Designing a nanobody against an actinomycete phosphopantetheine-binding protein

The target is a phosphopantetheine-binding protein from Actinomycetes, possibly a single domain of it: MAQNTEIGENTTSSTSSPDIGARVRDVVGSLVPGGRREVETGDQLTDLGFDSLGTLELAMALETEFDLGEVPEGQAVEMATVGDIEKLVSSLIGPTAAPGPQ

The starting nanobody, numbered sequentially along its chain: QVQLVESGGGLVQAGASLRLSCAASGSLLLFLNYVMGWYRQAPGKQRELVAAISSGGGSTNYADSVKGRFTISRDRAKNMVYLQMNSLKPEDTAVYYCNFELSSRGGTYDSWGQGTQVTVSS

Modelled complex:
Amino acid sequence: MAQNTEIGENTTSSTSSPDIGARVRDVVGSLVPGGRREVETGDQLTDLGFDSLGTLELAMALETEFDLGEVPEGQAVEMATVGDIEKLVSSLIGPTAAPGPQ
Amino acid sequence: QVQLVESGGGLVQAGASLRLSCAASGSLLLFLNYVMGWYRQAPGKQRELVAAISSGGGSTNYADSVKGRFTISRDRAKNMVYLQMNSLKPEDTAVYYCNFELSSRGGTYDSWGQGTQVTVSS
Repeated sequence: MAQNTEIGENTTSSTSSPDIGARVRDVVGSLVPGGRREVETGDQLTDLGFDSLGTLELAMALETEFDLGEVPEGQAVEMATVGDIEKLVSSLIGPTAAPGPQ
Repeated sequence: QVQLVESGGGLVQAGASLRLSCAASGSLLLFLNYVMGWYRQAPGKQRELVAAISSGGGSTNYADSVKGRFTISRDRAKNMVYLQMNSLKPEDTAVYYCNFELSSRGGTYDSWGQGTQVTVSS
């Protein structure tokens, strides 16, 4: 009698887009000064306690977690909120929209 | 940690030129304020600053012993820093290290390359 419930919920958890965002939030949360906590897309990095050094550590952790490569020339993205980071990482590693024919 | 890879060292005659390159890892460094530079260490001597450049490229600093001969520059998009070394002297013989430094109120982060040998024969 205990079939399908967990499998169905995991399957329907919309892991494609939120998976990247959830992974970003996990990395950010693991590096919040003062100890690991859950973070939200709308959270400001400065409100979470990140300074320049903390942001460097976050940048390095994100680059490792997602195997980030080159930033396209002319990329003008701020890293002020957790959501800004989610957008930046998504644009760098593989949008759900396929790149044009290349 | 920020990885730094130096290249361009070698053996040259006095009066020759060399260009050192340093590649910094990290696609997200573009959004940070930091300093990169070159230090050198000859056998039995202390490591000394040679040249430094801000991440924006607008501020440079040189050791007196290299002013007018060496030029530091950078490629922001590639996270590259260069040291053009002209009119080389035997006294310039050393291992040259690339350095990355980021300072904040909470502390300083430093990263160093493994070094590239420059040997200037008379």

Every structure and outcome here is computed, and no binding was measured.

If we introduced F31M in the binder's CDR1, with F100D and S104F in CDR3, should we expect it to improve? No, expect a decline. Neither this mutant nor the starting design can be placed reliably on the target, so contacts cannot explain the drop. The starting design remains the parent sequence, the best so far, on which each mutant is built.

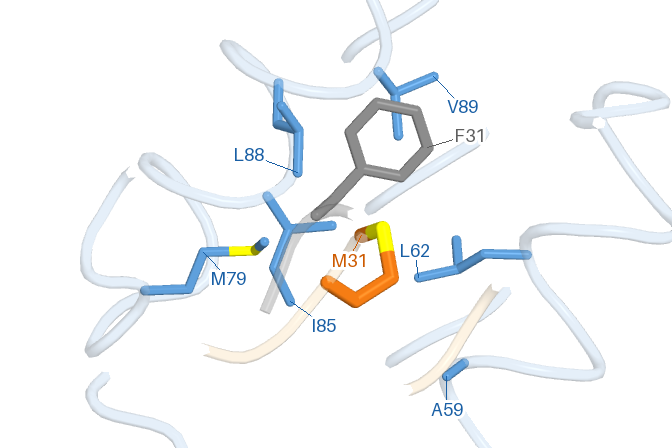
F31M near target A59, L62, M79, I85 and L88, with the parent overlaid on the mutant's pose; in close-ups, old side chains are gray, new ones orange and target residues blue. In every panel, a dashed line is a polar contact in that particular model; some don't hold up in repeat predictions, and the text doesn't count them.

Is predicted binding gained or reduced with L28R in CDR1, plus F100Y and Y109V in CDR3? Reduced. The mutations add a charge, add a hydroxyl and remove a ring, but the pose is still too uncertain to say which matters. The parent sequence stays.

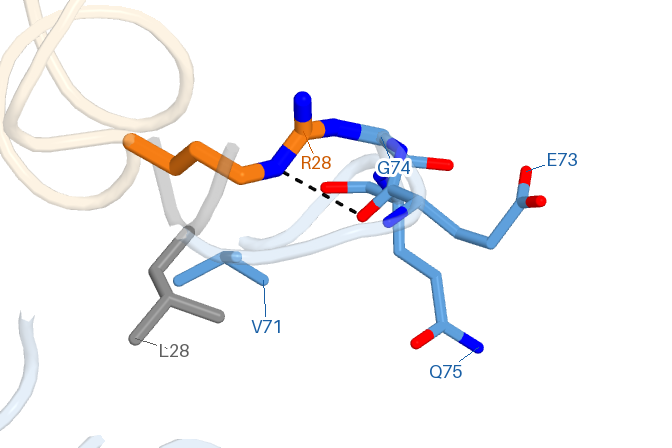
L28R near target V71, E73, G74 and Q75, with the parent overlaid on the mutant's pose.

What would you expect S104G, in CDR3, to do to the strength of binding, if anything? Probably nothing. Glycine gives the loop more freedom, but no dependable binding mode emerges, and the parent sequence keeps its serine.

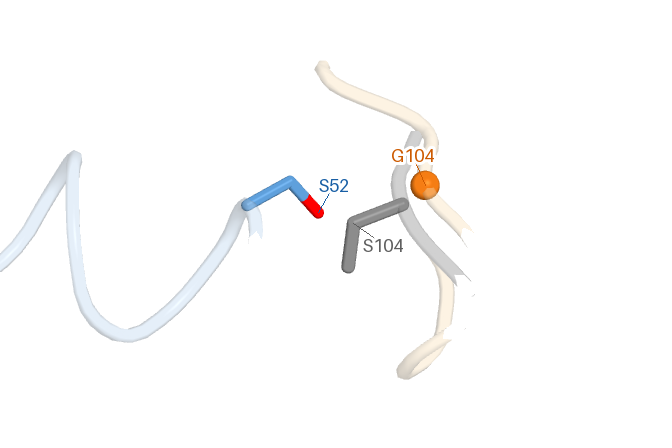
S104G near target S52, with the parent overlaid on the mutant's pose.

Are L28T and L32N in CDR1, with S104E in CDR3, likely to hurt the predicted interaction? Yes, they likely hurt it, and are discarded. Trading leucines for polar residues may remove useful nonpolar surface, though there are no trustworthy contacts to confirm this.

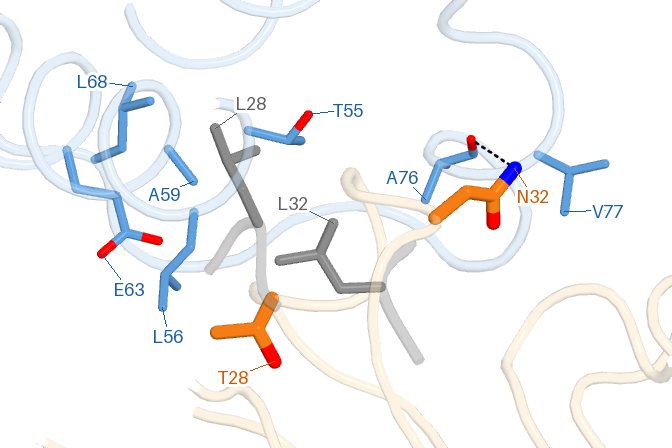
L28T and L32N near target T55, L56, A59, E63, L68, A76 and V77.

How is modelled binding affected by S27N and F31S in CDR1, with Y109L in CDR3? Negatively. Both aromatic rings are lost, but the binder's placement remains unresolved and the cause is unclear. The parent sequence is unchanged.

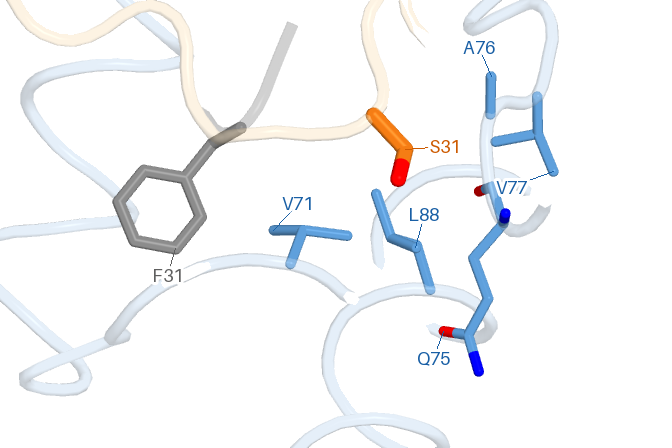
F31S near target V71, Q75, A76, V77 and L88, with the parent overlaid on the mutant's pose.

If we introduced L32D in CDR1, with L102K and G107S in CDR3, should we expect an improvement? No, expect a decline, so these are dropped too. Charges are costly to bury where leucines might have sat, but without a settled pose that is only a guess.

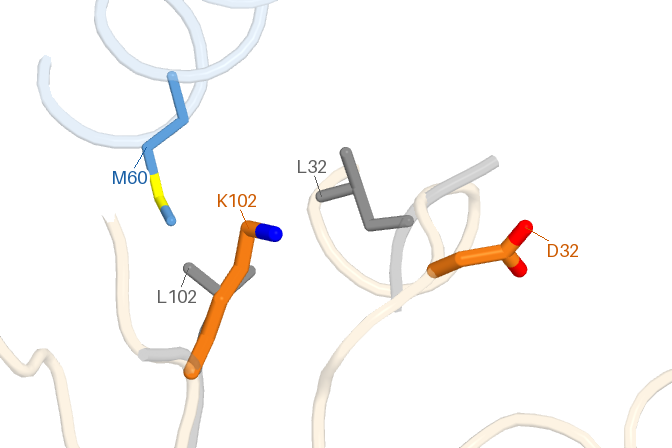
L102K and L32D near target M60, with the parent overlaid on the mutant's pose.

Is predicted binding gained or reduced with L29S, Y34F and V35D, all in CDR1? Neither; it is about the same. Some contacts do appear: the binder's F34 rests against target T55 and L56, and its S29 grazes target V71, while D35 finds no regular partner. They bring no clear gain, and the parent sequence stands.

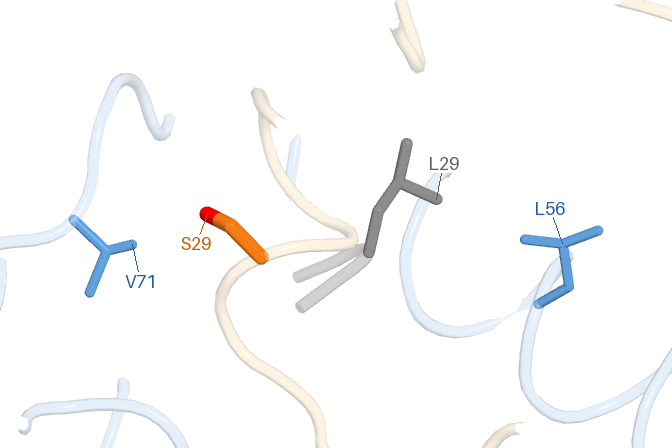
L29S with target L56 and V71.

What would you expect V35T in CDR1, with L102V and G106R in CDR3, to do to binding? Probably strengthen it greatly. Where the parent had no reliable pose, the binder's V102 now sits against target S52, L53 and L56, at the start of a helix. Its R106 lies along target L53 and forms salt bridges with D51 and E57, while T35 makes no consistent contact. A compact nonpolar residue on the leucines and a positive charge between the acids plausibly anchor CDR3, although no mutation is tested alone. This mutant becomes the parent sequence.

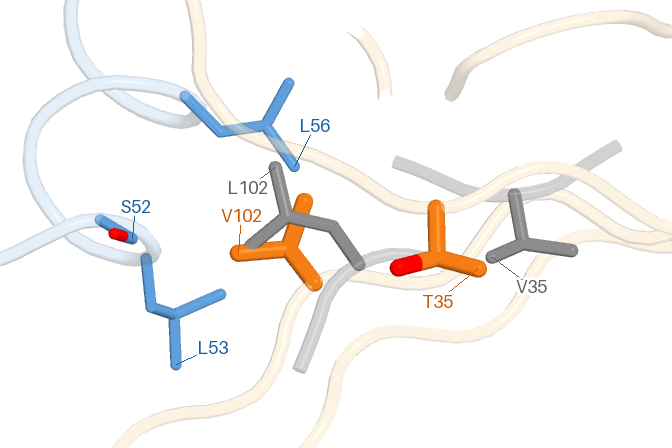
L102V and V35T with target S52, L53 and L56.

Is G107N, in CDR3, likely to hurt the predicted interaction? Yes, it likely hurts it badly. The binder's G107 only brushes target L53, yet with asparagine the pose is no longer reliable. The loop may need a backbone shape that favors glycine, or lack room for a side chain next to R106. Glycine is kept.

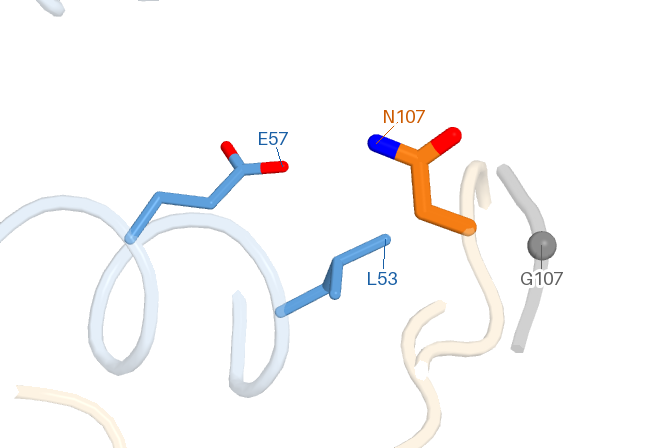
G107N near target L53 and E57, with the mutant overlaid on the parent's pose.

How is modelled binding affected by S27V and L28Y in CDR1, with Y109Q in CDR3? Very negatively. In the parent sequence, S27 touches target L68 and hydrogen-bonds to the backbone of G69, while L28 nestles among target A59, L62, E63 and L68. Both binder residues also bond to target E63 through their backbones, and the binder's Y109 covers target L56. The mutant loses this defined pose and is set aside. Valine lacks serine's hydroxyl, tyrosine may crowd the leucine's site, and glutamine is a more polar cover, so any could contribute.

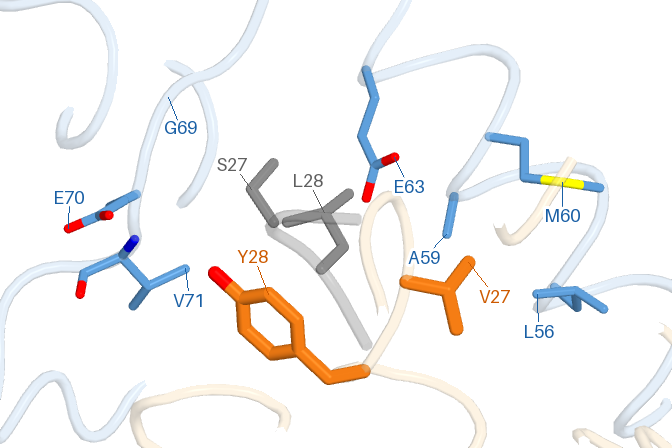
L28Y and S27V near target L56, A59, M60, E63, G69, E70 and V71, with the mutant overlaid on the parent's pose.

If we introduced S27V and L30F in CDR1, with V102H in CDR3, should we expect an improvement? No, expect a steep decline. The binder's L30 has no steady partner to lose, but S27 again gives up its hydroxyl, and a larger, polar histidine replaces V102 against target S52, L53 and L56. Either of those could explain why the pose becomes uncertain, and L30F is not cleared. The parent sequence stays.

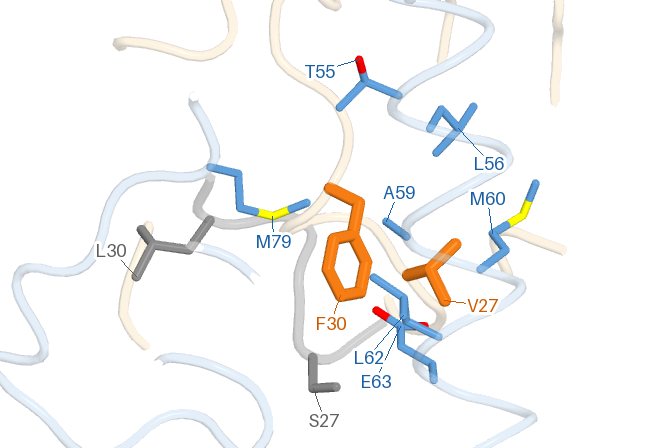
S27V and L30F near target T55, L56, A59, M60, L62, E63 and M79, with the mutant overlaid on the parent's pose.

Is predicted binding gained or reduced with L28Y in CDR1, plus R106Y and G107F in CDR3? Greatly reduced, with no dependable pose left. Tyrosine cannot make R106's salt bridges to target D51 and E57, and rings replace both the enclosed L28 and the apparently sensitive G107. The blame cannot be divided, and none is kept.

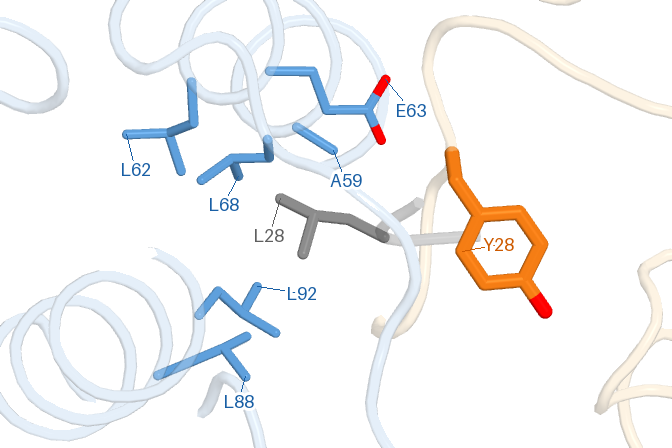
L28Y near target A59, L62, E63, L68, L88 and L92, with the mutant overlaid on the parent's pose.

What would you expect S104G to do to binding in the current parent sequence? Probably strengthen it. The binder's S104 touched and hydrogen-bonded to target D51, whereas glycine only skims D51 and L53. The binder's R105 gains a backbone hydrogen bond to D51, and R106 loses its salt bridge there while keeping the one to target E57. Glycine may let the loop settle more comfortably around D51, a benefit that perhaps could not show before the binder had a defined pose. This mutant becomes the parent sequence.

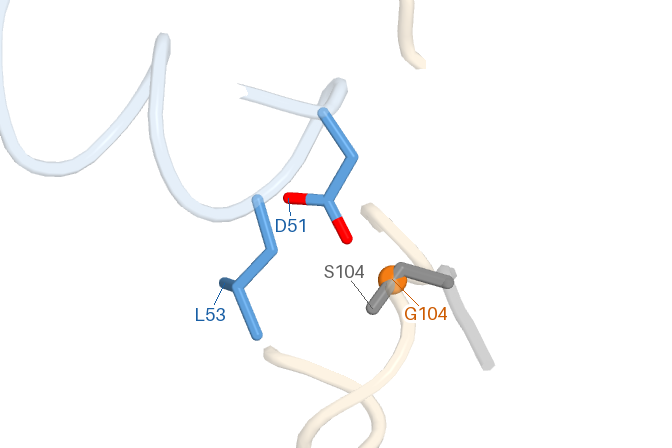
S104G with target D51 and L53.

Are L28Y in CDR1, with F100W and R106H in CDR3, likely to hurt the predicted interaction? Yes, severely, and the pose becomes unreliable. Tryptophan enlarges the binder's F100 where it meets target L56, and histidine, shorter and mostly neutral, is a poor substitute in R106's salt bridge to target E57. L28Y has accompanied a large loss each time, which makes it suspect, but always alongside other mutations. The parent sequence holds.

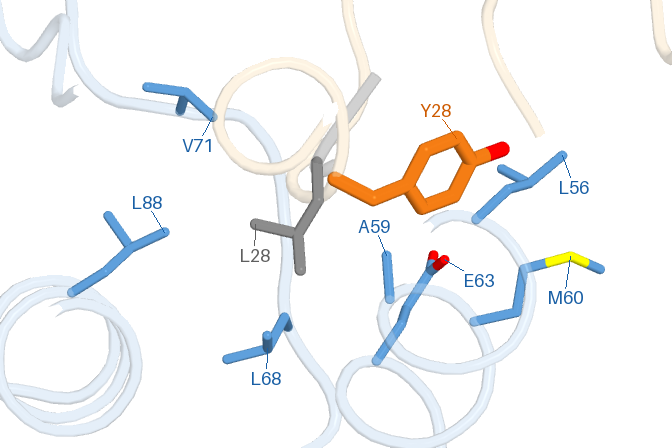
L28Y near target L56, A59, M60, E63, L68, V71 and L88.

How is modelled binding affected by L30D in CDR1, with F100S and R105K in CDR3? Very negatively. In the parent sequence, L30 lightly touches target Q75 and F100 leans on target L56, while R105 bonds to the backbone of target G49 and holds D51 by a salt bridge and a backbone hydrogen bond. The mutant has no clear pose and is dropped. Lysine preserves the charge, so losing the ring or adding an acid near an acidic target seems the likelier cause.

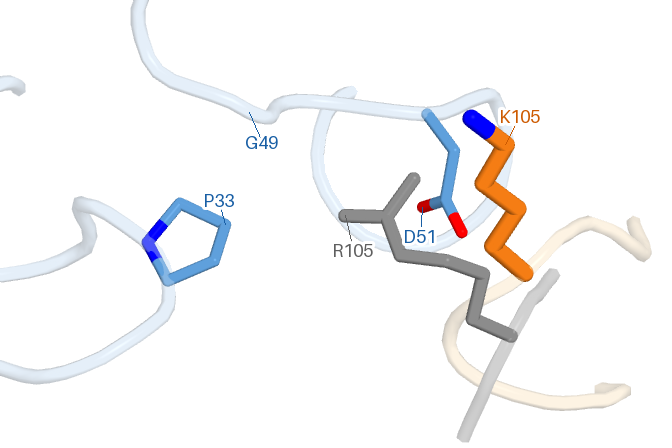
R105K near target P33, G49 and D51, with the mutant overlaid on the parent's pose.

If we introduced F31L and L32V in CDR1, with R105N in CDR3, should we expect an improvement? Yes, improvement is expected. The binder's F31 met target V71, V77, M79 and L88, whereas L31 meets V77, I85 and L88. V32 keeps target T55 and L56 but no longer reaches A59. N105 retains only the backbone bond to target D51, so the arginine's salt bridge appears dispensable here. Elsewhere, the binder's L28 gains target V89, L30 gains target G74, and S27 exchanges a bond to the backbone of target L68 for one to E70. The smaller side chains may let CDR1 seat more closely. All three mutations enter the parent sequence.

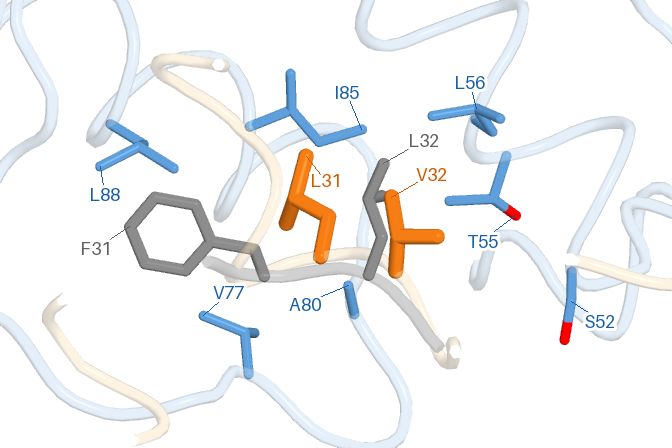
F31L and L32V with target S52, T55, L56, V77, A80, I85 and L88.

Is predicted binding gained or reduced with V32L, which restores the original CDR1 residue? Greatly reduced. Leucine touches the same target T55 and L56, and the binder's Y109 even gains target M60. However, the binder's S27, L28 and L30 lose their new contacts with target E70, V89 and G74, respectively. This lone mutation suggests that, alongside L31 and N105, the longer side chain shifts the rest of CDR1 out of its best position. Valine stays.

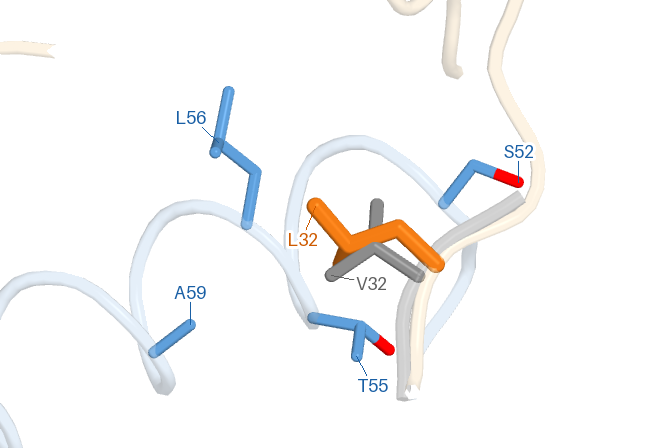
V32L with target S52, T55, L56 and A59.

The best design overall carries F31L, L32V, V35T, L102V, S104G, R105N and G106R. It is predicted to bind far better than the start, with a confidently modelled interface: QVQLVESGGGLVQAGASLRLSCAASGSLLLLVNYTMGWYRQAPGKQRELVAAISSGGGSTNYADSVKGRFTISRDRAKNMVYLQMNSLKPEDTAVYYCNFEVSGNRGTYDSWGQGTQVTVSS

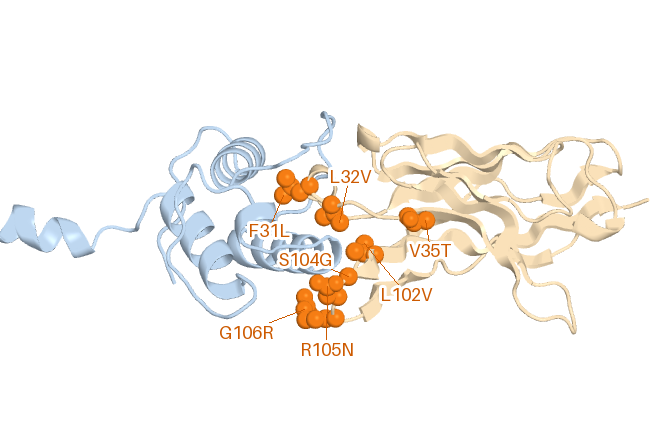
The final complex, with the target in pale blue, the binder in pale orange and side chains that differ from the start as orange spheres.

The predictions favor a CDR1 that fits the target's nonpolar surface with aliphatic side chains. The binder's L28 sits among target A59, L62, L68, L88 and V89, its L31 meets target V77, I85 and L88, and its short V32 rests on target T55 and L56. Around them, the binder's S27 and L28 backbones bond to target E63, and S27 also bonds to the backbone of target E70. The binder's L30 lies along target G74 to A76 and pairs backbones with V77, while framework R76 touches target A76 and framework K78 forms a salt bridge with target E73.

In CDR3, the predictions favor nonpolar cover for target L56 from F100, V102 and Y109, a positive R106 reaching across target L53 to E57, and a backbone bond from position 105 to target D51. Glycine is preferred at binder positions 104 and 107.

The clearest things to avoid, each tested alone, are leucine at binder position 32 in the final setting and asparagine at 107. On weaker evidence from combined mutations, the predictions also disfavor tyrosine at 28, valine at 27, replacing F100 or R106, and polar or charged residues at 102.